The binder covers a patch near the N-terminus of 4a-hydroxytetrahydrobiopterin dehydratase from a Betaproteobacteria bacterium: one face of a helix that mixes hydrophobic, polar and acidic side chains, bordered by a loop and a short stretch of strand.

Target sequence: MQTIDPEAFMIQLNQALDDALIGPNGWRLVDEKACIERRYSFGNFRSCFAFMTQMALYSEHHDHHPCWQQDGSHLVIELHSHDVAGLSKRDLNWAIEAERLYGKSNPSGDDQSKNAL

Starting binder, a nanobody (VHH): QVQLVESGGGLVQPGGSLRLSCAASGSISSFSMVGWYRQAPGEQRESVASMLRNGEILYADSVKGRFTISRDNAKNTVALQMNSLKPEDTAVYYCHALRLRSDNFEKYWGQGTQVTVSS

All structures and outcomes here are computed rather than measured, with binding predicted from how a model scores the interface. Residues are numbered sequentially along each chain, without an antibody numbering scheme.

At the start, the binder's M33, L52 and F105 gather around the target's I11. Binder S32 hydrogen-bonds to target E7, which also forms a salt bridge with binder R53 and touches binder L100. Farther along the helix, binder S47 and S50 meet target Q15, and binder K107 pairs with target D19. Each step applies one or more mutations to the running best and is compared with it.

What does S102T, in CDR3, do to the starting design?

Result: The prediction is essentially unchanged, so the starting design remains the running best. The serine only grazes the target's L29 and D31, and the threonine makes no lasting contact. An extra methyl group seems to matter little at this edge of the interface.

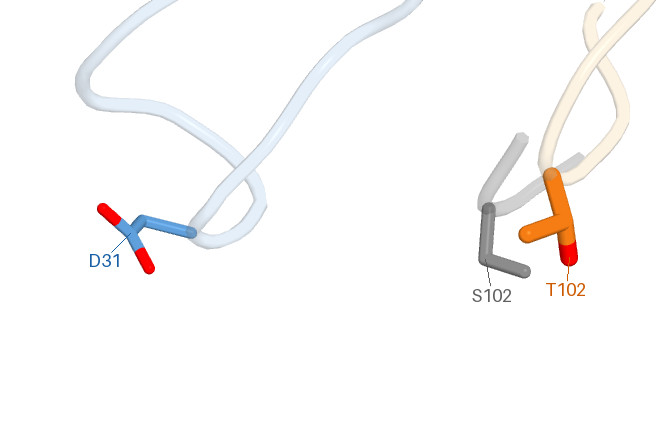
S102T near target D31, with the old side chain in gray, the new one in orange and the target in blue. Throughout, dashed lines are the polar contacts of just the one model drawn; a bond that most other predictions lack is treated as absent in the text.

How does L52Y, in CDR2, fare?

Result: It comes out far behind in the prediction and is dropped. The leucine rests against the target's A8 and I11, whereas the tyrosine variant cannot be placed reliably on the target. A long aromatic side chain with a polar tip probably fits poorly against this small hydrophobic patch.

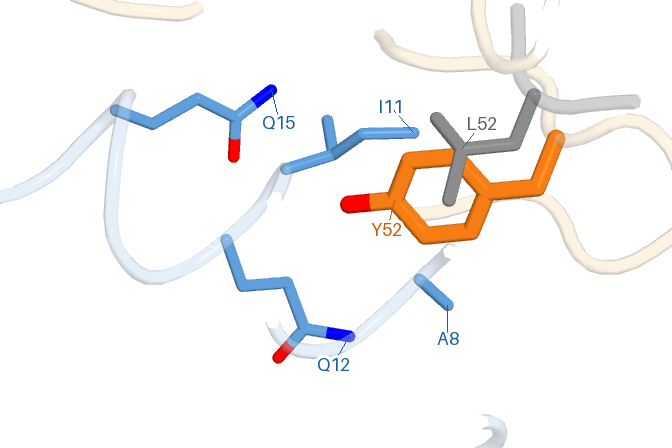
L52Y with target A8, I11, Q12 and Q15.

What happens with N104I + E106D + K107R, all in CDR3?

Result: The combination is expected to enhance affinity and becomes the running best. Binder N104 only brushes the target's G23 and P24, while isoleucine settles against the nonpolar ring of P24. Arginine at 107 keeps the lysine's salt bridge to target D19 and adds a hydrogen bond to target N14, as its broad guanidinium group can serve two partners. Position 106 has no stable contact before or after. Either new contact could explain the gain, but this step does not separate them.

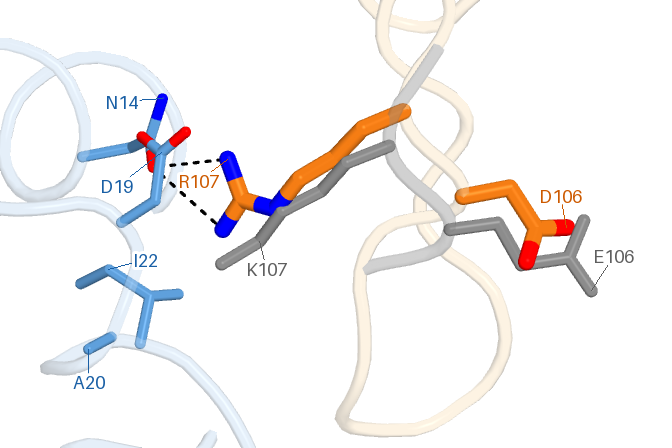
K107R and E106D with target N14, D19, A20 and I22.

What is the effect of shortening a CDR2 side chain with L52V?

Result: The predicted effect is negative, and leucine stays. Valine touches the same target residues, A8 and I11, so the contacts alone do not explain the loss. The shorter, beta-branched side chain may simply fill the space less well.

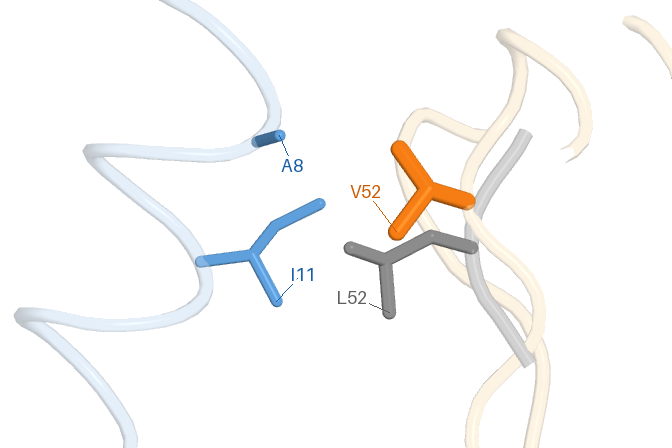
L52V beside target A8 and I11.

How does S50L + L52Y + F105M compare with the running best?

Result: It is far inferior by the score and is discarded, with no dependable binding pose. Leucine cannot make the side-chain hydrogen bond that serine at 50 can offer target Q15, and methionine replaces a ring that lies across target M10, I11, N14 and I22. Since L52Y is very damaging alone, it may be enough to explain the outcome, leaving the cost of the other two unknown.

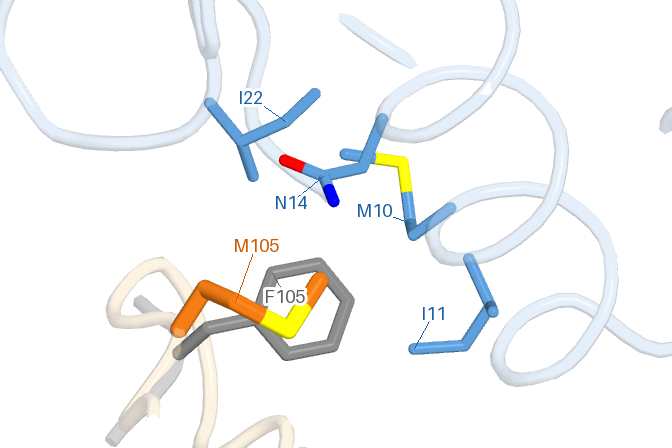
F105M with target M10, I11, N14 and I22.

What comes of L100I + S102V + R107Y in CDR3?

Result: This variant is expected to be a weaker binder and is not kept. Tyrosine at 107 still hydrogen-bonds to target N14 and touches D19, but has no charge for the salt bridge. Isoleucine at 100 only skims target E7 and I11, where leucine sits against E7, and valine at 102 loses a faint contact with target D31. Elsewhere, binder I104 leaves target P24 and binder F105 leaves target I11. Both the lost charge pair and a loosened loop may contribute.

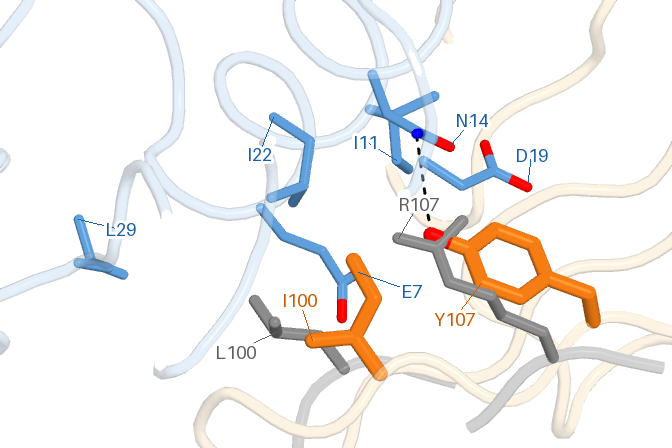
R107Y and L100I with target E7, I11, N14, D19, I22 and L29.

And S32Y + S50D + L58E, spread over CDR1 and CDR2?

Result: The set is expected to reduce affinity sharply and is set aside. No convincing complex emerges, so only the old contacts can guide an explanation. Binder S32 and S50 hydrogen-bond to target E7 and Q15 respectively, and binder L58 lightly touches target Q12 and Q15. The tyrosine may crowd E7, and two new carboxylates may be unwelcome near an already acidic helix.

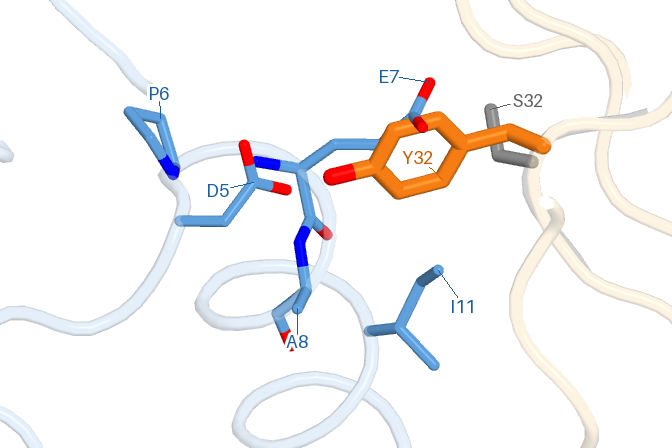
S32Y, laid onto the earlier design's pose, with target D5, P6, E7, A8 and I11.

What does R99H + L100F + D103N do in CDR3?

Result: It comes out ahead in the prediction, and all three mutations are carried forward. Phenylalanine at 100 keeps the leucine's contact with target E7 and also reaches M10 and L29. Asparagine at 103 stays against target R28, as the aspartate does, and adds both packing on L29 and a hydrogen bond to its backbone. Neither residue at 99 holds a contact. Meanwhile, binder L58 closes on target Q12 and binder L98 on target I11. Broader coverage of helix and strand is a likely reason, though no single mutation can take the credit.

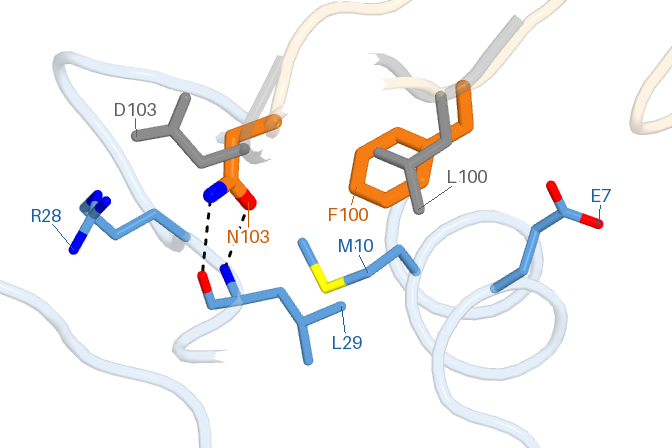
D103N and L100F with target E7, M10, R28 and L29.

How does the design respond to S50T in CDR2?

Result: The predicted effect is neutral, and serine is retained. Both side chains carry a hydroxyl, and both residues hydrogen-bond to target Q15. There appears to be room for the added methyl group, but no reward for it.

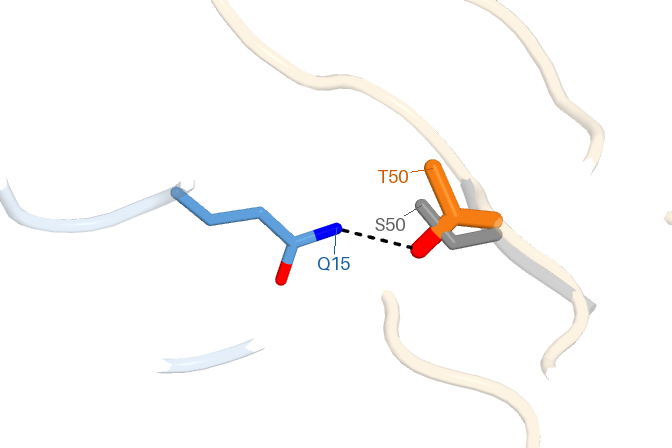
S50T next to target Q15.

What about E56S, also in CDR2?

Result: It is about level by the score, so the running best stands. The glutamate makes only glancing contact with target A8 and Q12, and the serine has no steady partner. This position seems to contribute little with either residue.

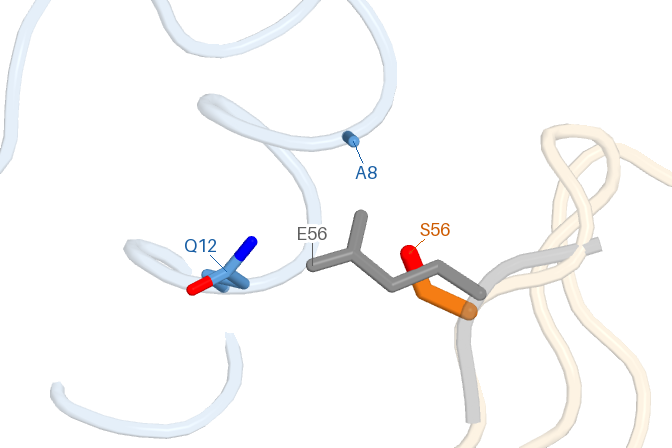
E56S with target A8 and Q12.

Where does S32E + E56N + L98M, with one mutation in each CDR, leave the design?

Result: It is expected to be a much weaker binder and is not adopted. The model finds no trustworthy pose for it. Glutamate at 32 would put a negative charge beside target E7, the serine's hydrogen-bond partner, making repulsion a plausible cause. Methionine at 98 could also disturb the leucine's fit against target I11. Position 56, which scarcely reaches target A8 and Q12, is a less likely source.

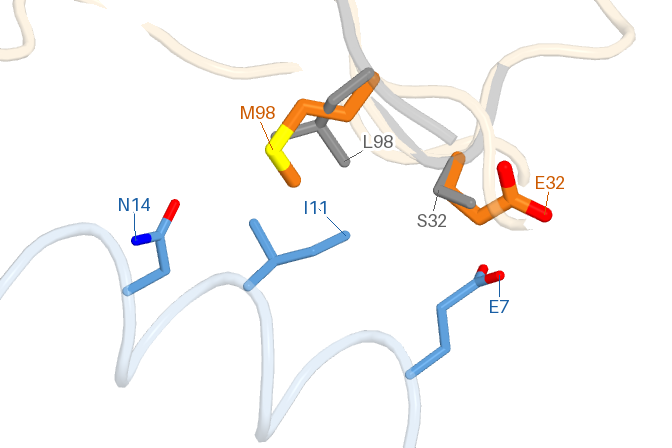
S32E and L98M, laid onto the earlier design's pose, with target E7, I11 and N14.

What does S32W do by itself?

Result: The predicted effect is strongly negative, and serine stays. The small serine sits against target E7 and hydrogen-bonds to it, while the tryptophan variant has no well-defined placement. Every variant with a larger residue here, whether tyrosine, glutamate or tryptophan, falls far behind. That suggests a tight space, although only tryptophan is tested alone.

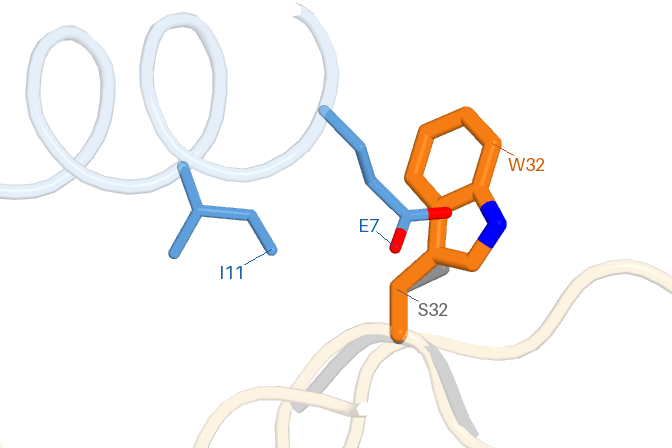
S32W, laid onto the earlier design's pose, with target E7 and I11.

What follows from adding a hydroxyl with F100Y in CDR3?

Result: Expected affinity is about the same, and phenylalanine is kept. Tyrosine preserves the contacts with target E7 and M10 but not L29, and binder F105 slips off target I11. These losses carry no evident cost, perhaps because either ring covers E7 and M10 adequately.

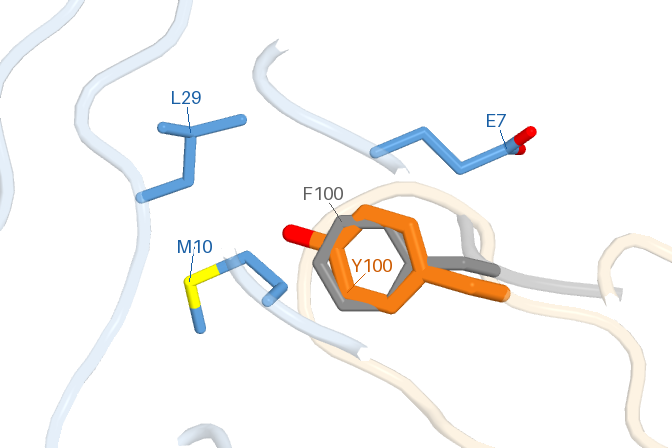
F100Y with target E7, M10 and L29.

How does L52V + L98N + N103L turn out?

Result: It falls far behind in the prediction and is dropped, yielding no credible pose. Two hydrophobic contacts change together: binder L52, on target A8 and I11, is shortened, and binder L98, also on I11, turns polar. Leucine at 103 has no amide to offer the backbone of target L29. L52V alone gives a smaller setback, so one or both of its companions probably add to the damage.

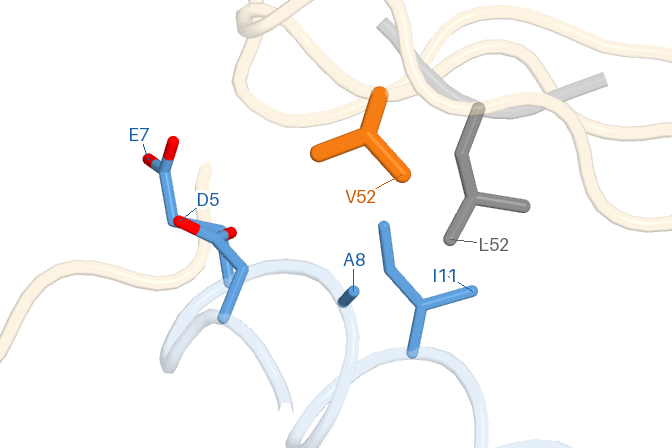
L52V with target D5, E7, A8 and I11.

What happens when CDR3 takes L98V?

Result: It is superior by the score and becomes the running best. Valine keeps the leucine's contact with target I11, and binder S32 now touches I11 as well. The smaller hydrophobic side chain may let the helix sit closer to CDR1. The same substitution is unfavorable at 52, a reminder that the preferred size depends on the exact position, even around a single target residue.

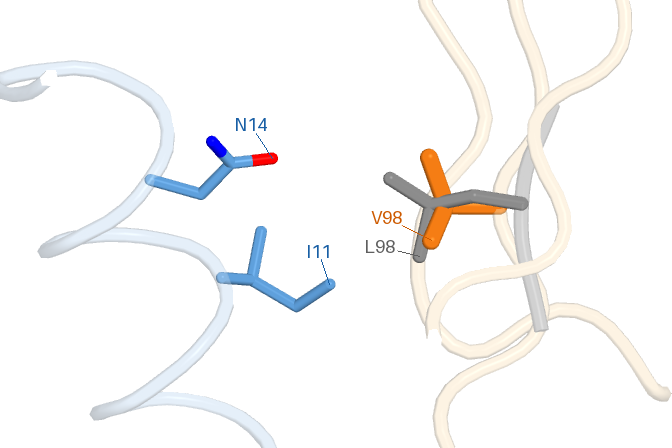
L98V with target I11 and N14.

What is the outcome of L52Y + L58P + N103Q?

Result: It is expected to reduce affinity greatly, and the running best is unchanged. The variant's position on the target is uncertain. Tyrosine again replaces the leucine on target A8 and I11, which could account for the whole loss. Proline at 58 removes a side chain that lies on target Q12 and may strain the backbone, while the longer glutamine at 103 may misplace the hydrogen bond to target L29. Neither effect is isolated.

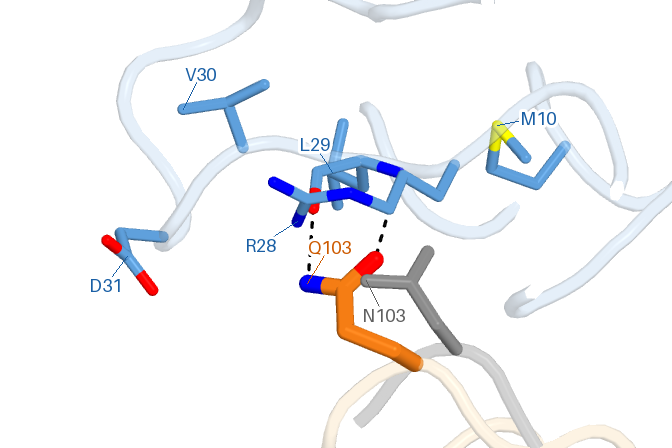
N103Q with target M10, R28, L29, V30 and D31.

How does R107S, in CDR3, affect the design?

Result: It comes out behind in the prediction, so arginine stays. Arginine forms a salt bridge with target D19 and a hydrogen bond with target N14, whereas serine holds on to neither. As a lone mutation, this supports the idea that a long, positively charged side chain is useful here.

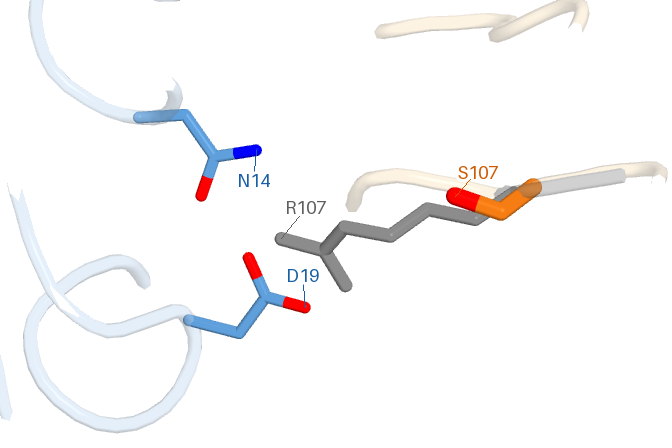
R107S with target N14 and D19.

Which design is the best overall?

It carries L98V + R99H + L100F + D103N + N104I + E106D + K107R, all in CDR3. It comes out far ahead of the starting design in the prediction, and its interface is modelled with confidence.

Final sequence: QVQLVESGGGLVQPGGSLRLSCAASGSISSFSMVGWYRQAPGEQRESVASMLRNGEILYADSVKGRFTISRDNAKNTVALQMNSLKPEDTAVYYCHAVHFRSNIFDRYWGQGTQVTVSS

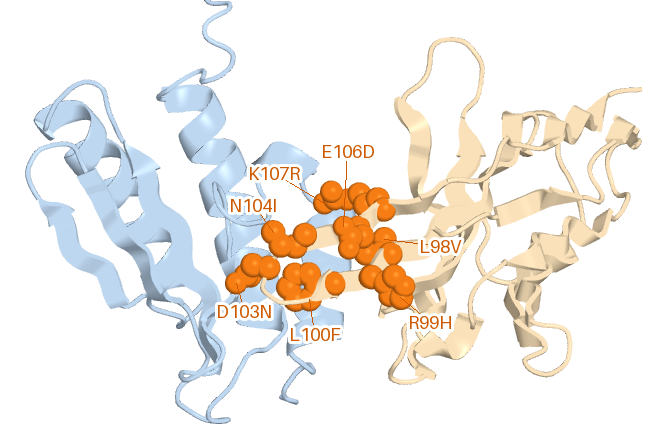
The whole final complex, with the target in pale blue, the binder in pale orange and the side chains that differ from the start as orange spheres.

What does this target want from a binder?

The predictions favor a closely fitted hydrophobic cluster around target I11, supplied by binder M33, L52, V98 and F105. Size matters within it: leucine is preferred to valine or tyrosine at 52, and valine to leucine at 98. At target E7, they favor a small hydrogen-bonding serine at binder position 32, alongside the salt bridge from binder R53. M33 and R53 are never varied, and F105 only in company, so the case for them rests on their modelled contacts.

Around this core, the predictions favor a small hydroxyl side chain at binder position 50 for target Q15, and arginine at 107 for target N14 and D19. The leading designs also have an aromatic ring at 100 over target E7 and M10, asparagine at 103 against target R28 and L29, and isoleucine at 104 on target P24, though each arrives as part of a group. Binder L58 adds a contact with target Q12, while positions 56 and 102 appear indifferent to the single mutations tried.

The predictions argue against bulky residues at binder positions 32 and 52 and against giving up the positive charge at 107. With less certainty, because the evidence comes from combined mutations, they also disfavor new acidic side chains facing the helix and a polar residue at 98.